Client: The target is a MarR family transcriptional regulator from Bacteroidota.

Target sequence: MQNKKDIKMPVGTKALILSKHYYGVLSKSLEKIDLERYYSVLYFLNENNGCNQQCICNNLAIDKTAMVKVIDHLIKSDLVDRVINPDDRREHFIKLTKKGLKQTEEVVRSFMAIDAEIFSTISKEDQETFINVLDKLSFNLKALPSNDLFFNYKKTARKSRKNNSKALA

Starting minibinder sequence: ELKPPTEEEFEEFVDLADEVIEETGGKLAAAWGAVDKFVEEHQLDPVSMAQLFDLAYKLNFEYAAEQAAAEDEEEEQ

A model of the two together, with the target as the first chain:
């Protein structure tokens, strides 16, 4: 419902703006939770059984080297485990432990509360249709030629910017 | 008139994002807030905004991975 103006935007721009507002609300919800750095991995695992490490990397669009470090840390912290896939014994799934599940509860509740609030004036039928349409749009987009978002960015080969940043703090 | 960032503006953003990520201990929303400000101040187009959000996300995750590795090394000592 536009009150001030009837502004038209491409579908991708609308989705980006929606996402920005959604995660702004989420960030406020999670402001002081210690798990913020790892919450995307923990939440993904809470919602998705049967994913190995490569599957997690693909779905979160994260570099494998970085994900290995985070997963190894979460294992050492007893928040996740590698478990054998019962349908293929050579494959290991990454799963939350009981401790890990408990530490994701507040993140899960925050997502649920936000979704409940934003859909409170929307019928379940419309909500289901919206999700189905989003999935179809995502599928159609994956079939189109596209460029990398990170073209032309280079990091210098002989530096460590992190050391300089810490020295200035 | 909305425009893409210059190469200098892109490098300026990377430095800003790294600082915000470090100062907040890896809070993605803060890094994304920096994107909003930067896009508005430099009048950048929506494609550029999407690129900067993705970059901030990846920089933030790299920071988290480094913190995880450093914490593990400290515990082993």
């Amino acid at each position: 419902m536009q009150n001030k103006k009837d502004i038209k935007m491409p579908v991708g721009t609308k989705a980006l703006i929606l996402s920005k507002h959604y995660y702004g609300v989420l960030s406020k919800s999670l402001e002081k939770i210690d798990l913020e750095r790892y919450y995307s991995v923990l939440y993904f695992l809470n919602e998705n059984n049967g994913c190995n490490q490569q599957c997690i990397c693909n779905n979160l669009a994260i570099d494998k080297t970085a994900m290995v470090k985070v997963i190894d840390h979460l294992i050492k912290s007893d928040l996740v485990d590698r478990v054998i896939n019962p349908d293929d014994r050579r494959e290991h799934f990454i799963k939350l432990t009981k401790k890990g599940l408990k530490q994701t509860e507040e993140v899960v509740r925050s997502f649920m509360a936000i979704d409940a609030e934003i859909f409170s004036t929307i019928s379940k039928e419309d909500q289901e249709t919206f999700i189905n349409v989003l999935d179809k749009l995502s599928f159609n987009l994956k079939a189109l030629p596209s460029n990398d978002l990170f073209f032309n960015y280079k990091k210098t080969a002989r530096k460590s910017r992190k050391n300089n940043s810490k020295a200035l703090a | 008139e909305l425009k893409p960032p210059t190469e200098e503006e892109f490098e300026e953003f990377v430095d800003l994002a790294d600082e915000v990520i470090e100062e907040t201990g890896g809070k993605l929303a803060a890094a994304w807030g920096a994107v909003d400000k930067f896009v508005e101040e430099h009048q950048l187009d929506p494609v550029s905004m999407a690129q900067l959000f993705d970059l901030a996300y990846k920089l933030n995750f790299e920071y988290a991975a480094e913190q995880a590795a450093a914490e593990d090394e400290e515990e082993e000592q």

Consultant: All the structures and binding outcomes we discuss are computed predictions, not measurements.

Client: What happens in the first mutant of the binder, D18E with Y57R?

Consultant: D18 has no stable target partner, and Y57 rests against target I62. Predicted affinity increases, so this mutant becomes the parent sequence. E18 forms a salt bridge with target R158, while R57 hydrogen bonds to the backbone of target L60 and A61. Longer reach probably makes these polar contacts possible, though neither substitution can take sole credit.

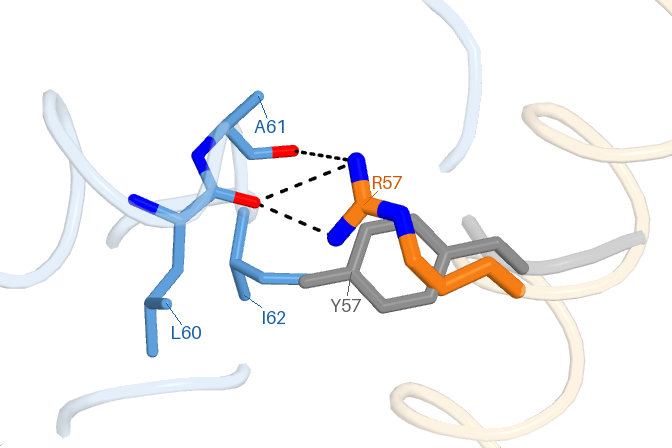
Binder Y57R beside target L60, A61 and I62, with the old side chain gray, the new one orange and target residues blue. These views use one predicted model apiece and draw its polar contacts as dashes; the text counts only contacts that most of the models share.

Client: What about D72E?

Consultant: Binder D72 hydrogen bonds to target H73 and lies against both H73 and K76. The substitution is predicted to be harmful and is dropped. E72 pairs with target K76 but loses H73, suggesting that the shorter acid is better spaced for the histidine.

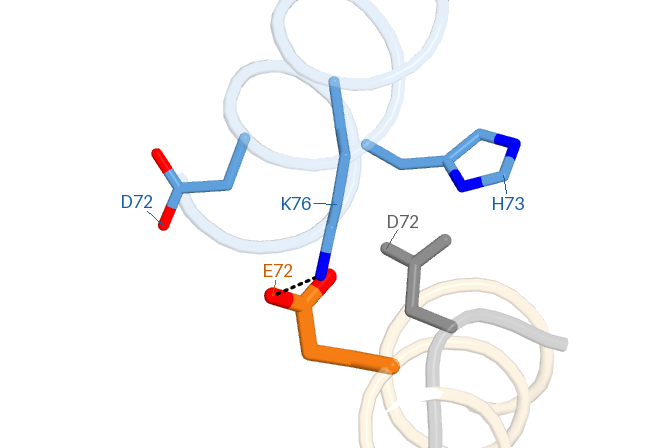
Binder D72E near the target's D72, H73 and K76.

Client: And L28V, F61H and E62N together?

Consultant: F61, in the third helix, nestles among target V41, I62, A66, M67 and V70. L28 only grazes target Y39, as E62 does target A66. Predicted affinity decreases sharply, and the parent sequence stays. The mutant cannot be placed reliably. Putting polar histidine into a hydrophobic patch is a plausible cause, but the other substitutions may contribute.

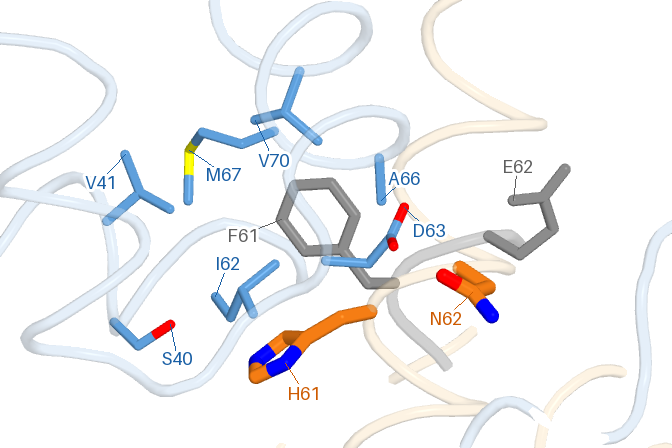
Binder F61H and E62N with target residues including V41, I62, A66, M67 and V70.

Client: How do D36E, F53D and E76D fare?

Consultant: D36 and E76 form salt bridges with target K20 and K76, respectively, and F53 touches target L16 and K20. The combination is predicted to be harmless, but without a gain it is not kept. Both bridges survive, and D53 gives up L16 while pairing with K20. That added attraction may offset the lost hydrophobic contact.

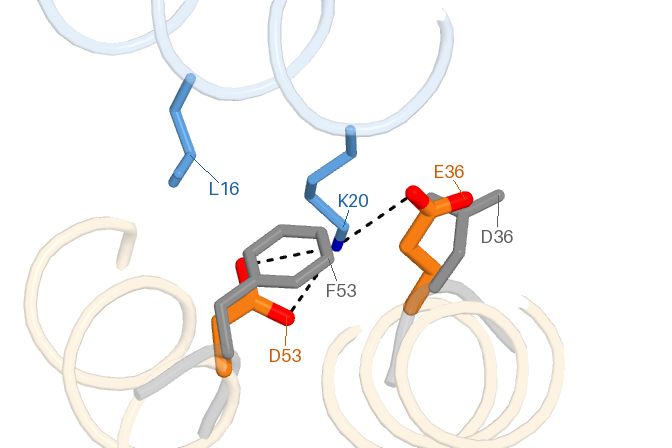
Binder F53D and D36E beside target L16 and K20.

Client: What do F61L and E76Q do?

Consultant: F61 occupies the hydrophobic patch around target I62, and E76 pairs with target K76. This mutant is predicted to be very harmful and is discarded. No dependable binding arrangement emerges. Leucine keeps the hydrophobic character, so the patch may need phenylalanine's size and flat ring, although removing the charge of E76 could also matter.

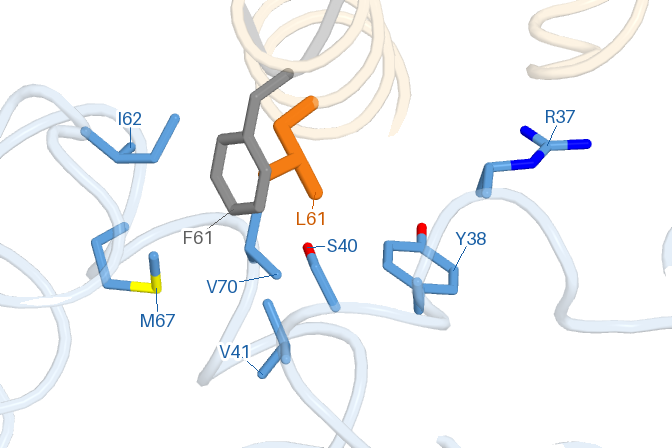
Binder F61L with target residues including V41, I62, M67 and V70.

Client: And A65F alone?

Consultant: A65 sits against target A66 and K69. Predicted affinity decreases greatly, so alanine stays. The modelled complex is too uncertain to show new contacts, but the helices probably approach too closely here to admit a ring.

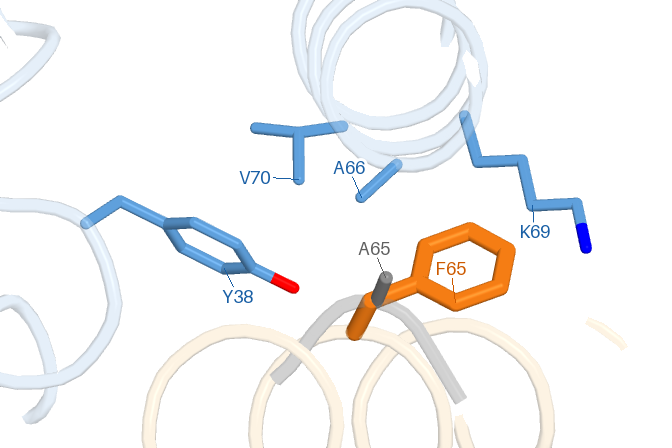
Binder A65F near target Y38, A66, K69 and V70.

Client: What comes of E11D, E18H and D36E?

Consultant: E11, E18 and D36 form salt bridges with target R161, R158 and K20, respectively. Predicted affinity is essentially unchanged, and the parent sequence stands. D11 and H18 only brush the target, while E36 keeps its bridge. The first helix's lost bridges may be dispensable, or new contacts, such as binder L55 against target Y153, may compensate.

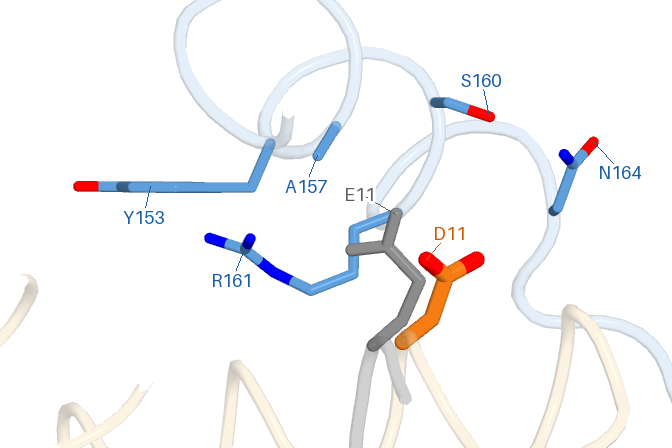
Binder E11D with target residues including S160, R161 and N164.

Client: How about F10R, W32Y and L59M?

Consultant: F10 touches target F151 and Y153, W32 leans on target Y23, and L59 has no lasting contact. The set is predicted to be helpful and gives the new parent sequence. R10 retains F151, Y32 retains Y23, and M59 reaches Y153. Binder E18 also gains a hydrogen bond to Y153, and binder L28 settles against target S27 and Y39. A closer fit around Y153 may explain part of the gain.

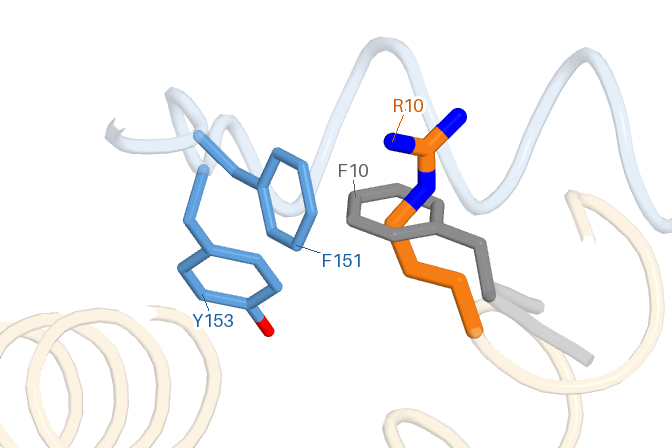
Binder F10R beside target F151 and Y153.

Client: What happens with P46D and E62P?

Consultant: P46 touches target T13, while E62 lies against target Y153, near the like charge of target D63. There is a large decrease in predicted affinity, so neither is kept. No trustworthy placement results. Proline lacks the backbone hydrogen that a helix interior needs, so it likely distorts the third helix beside binder F61, though P46D may share the blame.

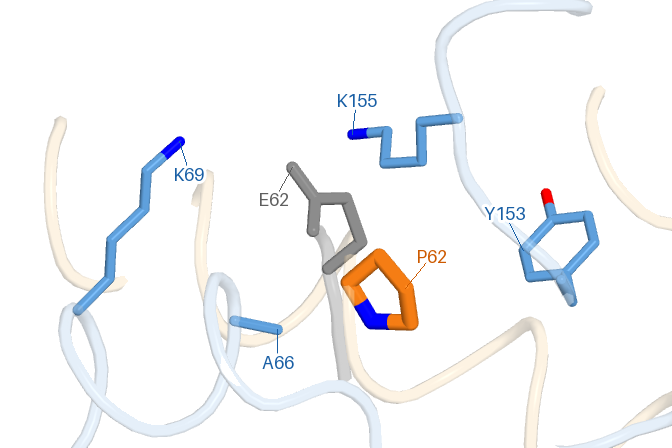
Binder E62P near target A66, K69, Y153 and K155.

Client: And M59L by itself?

Consultant: M59 rests on target Y153. Reverting it is predicted to be harmful, so methionine remains. L59 still touches Y153, but binder E62 loses that ring and binder L28 loses target S27. This isolates a benefit of methionine, whose flexible, unbranched chain may accommodate the tyrosine better.

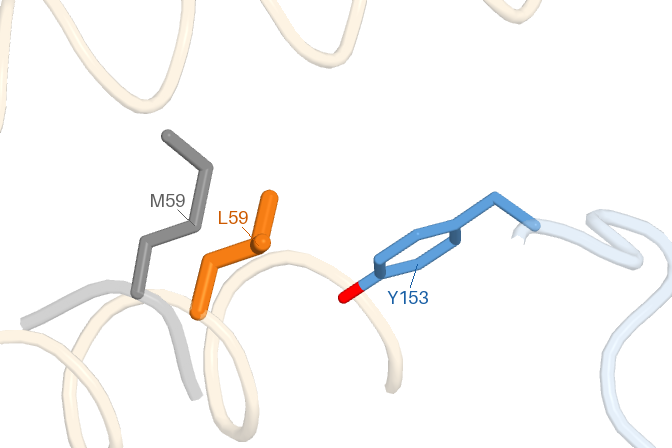
Binder M59L beside target Y153.

Client: What about V14I, E22I and E62R?

Consultant: V14 touches target R158, E22 has no regular partner, and E62 sits by target Y153 and D63. Predicted affinity decreases, leaving the parent sequence in place. R62 makes a salt bridge with D63, but neither isoleucine engages the target, and binder E11 loses R158. Losses there and around binder L28 seem to outweigh the improved charge pairing.

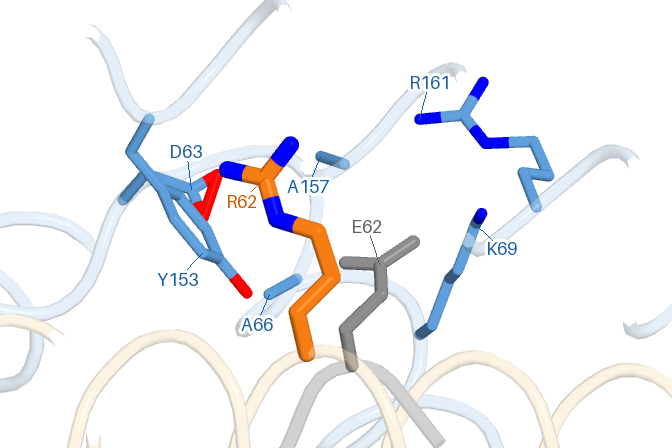
Binder E62R with target residues including D63 and Y153.

Client: How do F53V and E75M turn out?

Consultant: F53 now lies against target K20 only, and E75 makes no consistent contact. The pair is predicted to be very harmful and is rejected. V53 touches target L16 and K20, M75 stays unengaged, and binder L28 loses target S27, E36 and Y39. Local contacts do not explain so large a drop. Since aspartate is tolerated at 53 in an earlier mutant, valine's branching near the helix backbone may matter more than losing the ring.

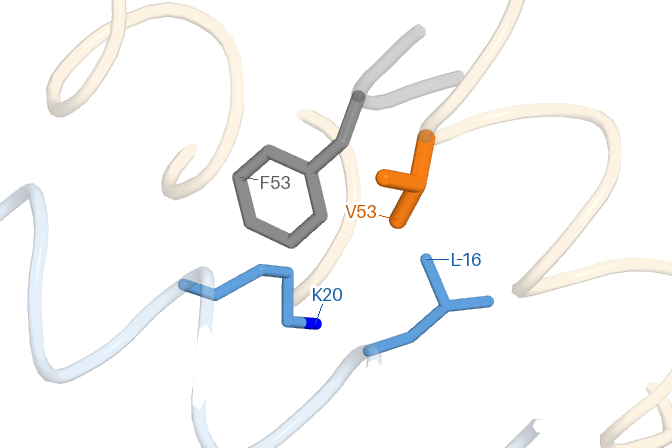
Binder F53V beside target L16 and K20.

Client: What if R10F, E18D and M59L restore the starting residues?

Consultant: R10 touches target F151, E18 bonds with target Y153 and R158, and M59 rests on Y153. Predicted affinity decreases, so the parent sequence holds. The binder shifts, with F10 contacting Y153 while D18 and L59 disengage. This fits the result for M59L alone, leaving the shares of the other two uncertain.

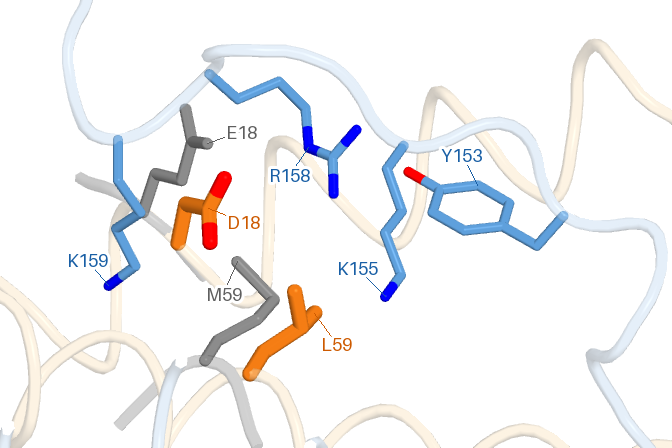
Binder E18D and M59L near target Y153, K155, R158 and K159.

Client: And L55R?

Consultant: L55 lies against target F151 and Y153. Arginine is predicted to be harmful here and is not adopted. It merely skims F151, and the binder's first helix loses polar bonds to target R158 and Y153. A compact hydrophobic side chain probably helps hold this target loop in position.

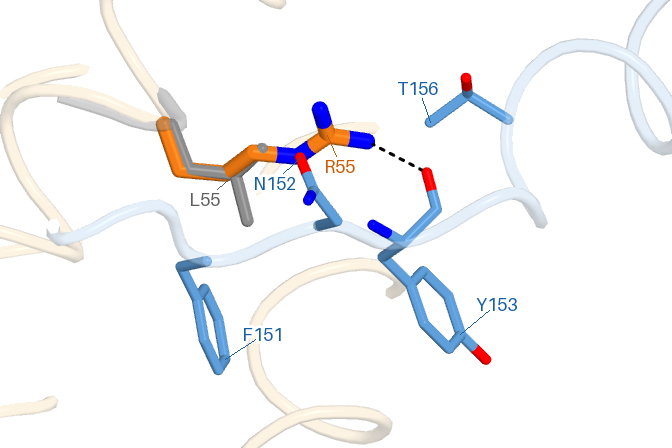
Binder L55R near target F151, N152, Y153 and T156.

Client: What does E71Q do?

Consultant: E71 forms a salt bridge with target R37. Predicted affinity stays about level, and the parent sequence is retained. Q71 rests against target H73 instead, which suggests that the bridge is replaceable.

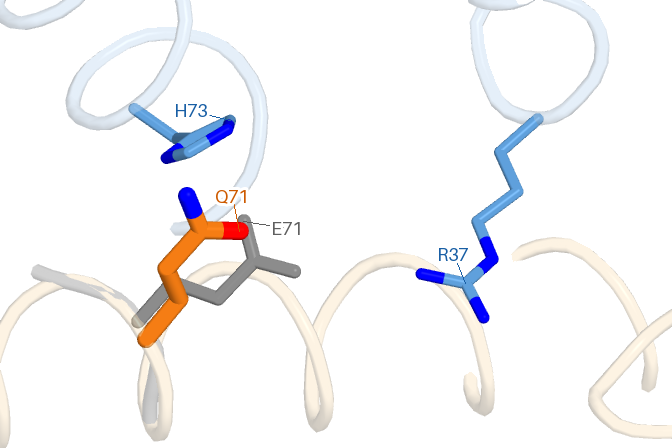
Binder E71Q beside target R37 and H73.

Client: How about E11D, Q51E and D72E?

Consultant: E11 pairs with target R158, Q51 hydrogen bonds to the backbone of target L149 and touches F151, and D72 engages target H73 and K76. Predicted affinity decreases steeply, and all three are discarded. The binding geometry is unresolved. D72E is already unfavorable alone, and glutamate at 51 cannot donate a side-chain hydrogen bond as glutamine can, which may compound the damage.

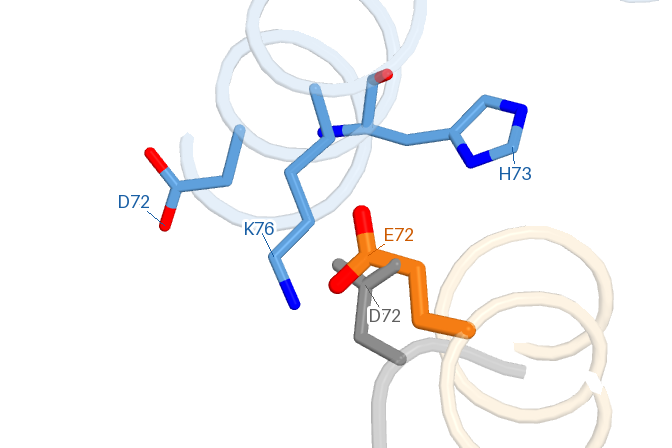
Binder D72E with the target's D72, H73 and K76.

Client: And P5M?

Consultant: P5, in the binder's opening loop, has no persistent target contact. The substitution is predicted to be helpful and joins the parent sequence. M5 reaches target F151, while binder L55 loses contact with that ring. The long, nonpolar side chain may cover it more effectively.

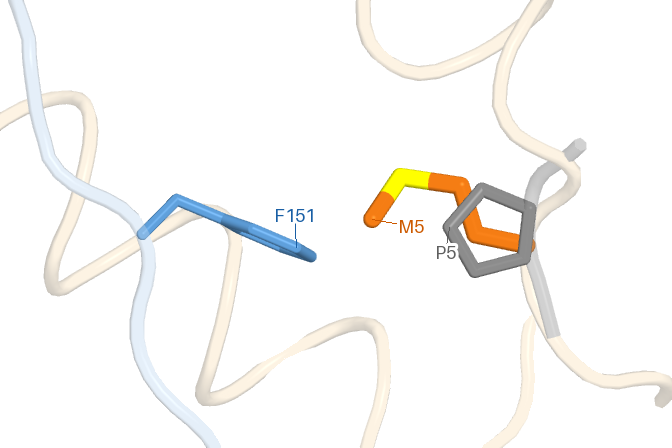
Binder P5M beside target F151.

Client: Which design is best overall?

Consultant: That last mutant, carrying P5M, F10R, D18E, W32Y, Y57R and L59M. Its predicted affinity is far above the starting design's, and its interface is modelled with confidence.

Final sequence: ELKPMTEEEREEFVDLAEEVIEETGGKLAAAYGAVDKFVEEHQLDPVSMAQLFDLARKMNFEYAAEQAAAEDEEEEQ

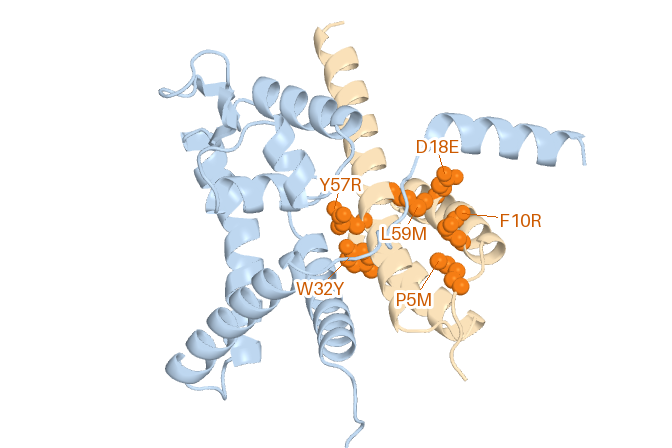
The final complex, with the target pale blue, the binder pale orange and side chains that differ from the start as orange spheres.

Client: So what does this target want from a binder?

Consultant: The predictions favor an unbroken third helix with phenylalanine at 61 in the patch formed by target V41, I62, A66, M67 and V70, although F61 is never changed alone. They also favor small alanine at 65 and short aspartate at 72, facing target H73.

Around the target's F151 and Y153, they favor nonpolar side chains: methionine at binder positions 5 and 59 and leucine at 55, each supported by a single substitution. Arginine at 57, bonding to the target backbone, and glutamate at 18, reaching target Y153 and R158, are favored as a pair. Binder R10 and Y32 come with an improvement but have no separate evidence, and the case for a hydrogen bond donor at 51 is also indirect.

The predictions disfavor bulk at 65, arginine at 55 and a longer acid at 72, and probably proline at 62 and valine at 53. Individual salt bridges appear more negotiable, so a new one is not expected to repay the loss of a close fit elsewhere.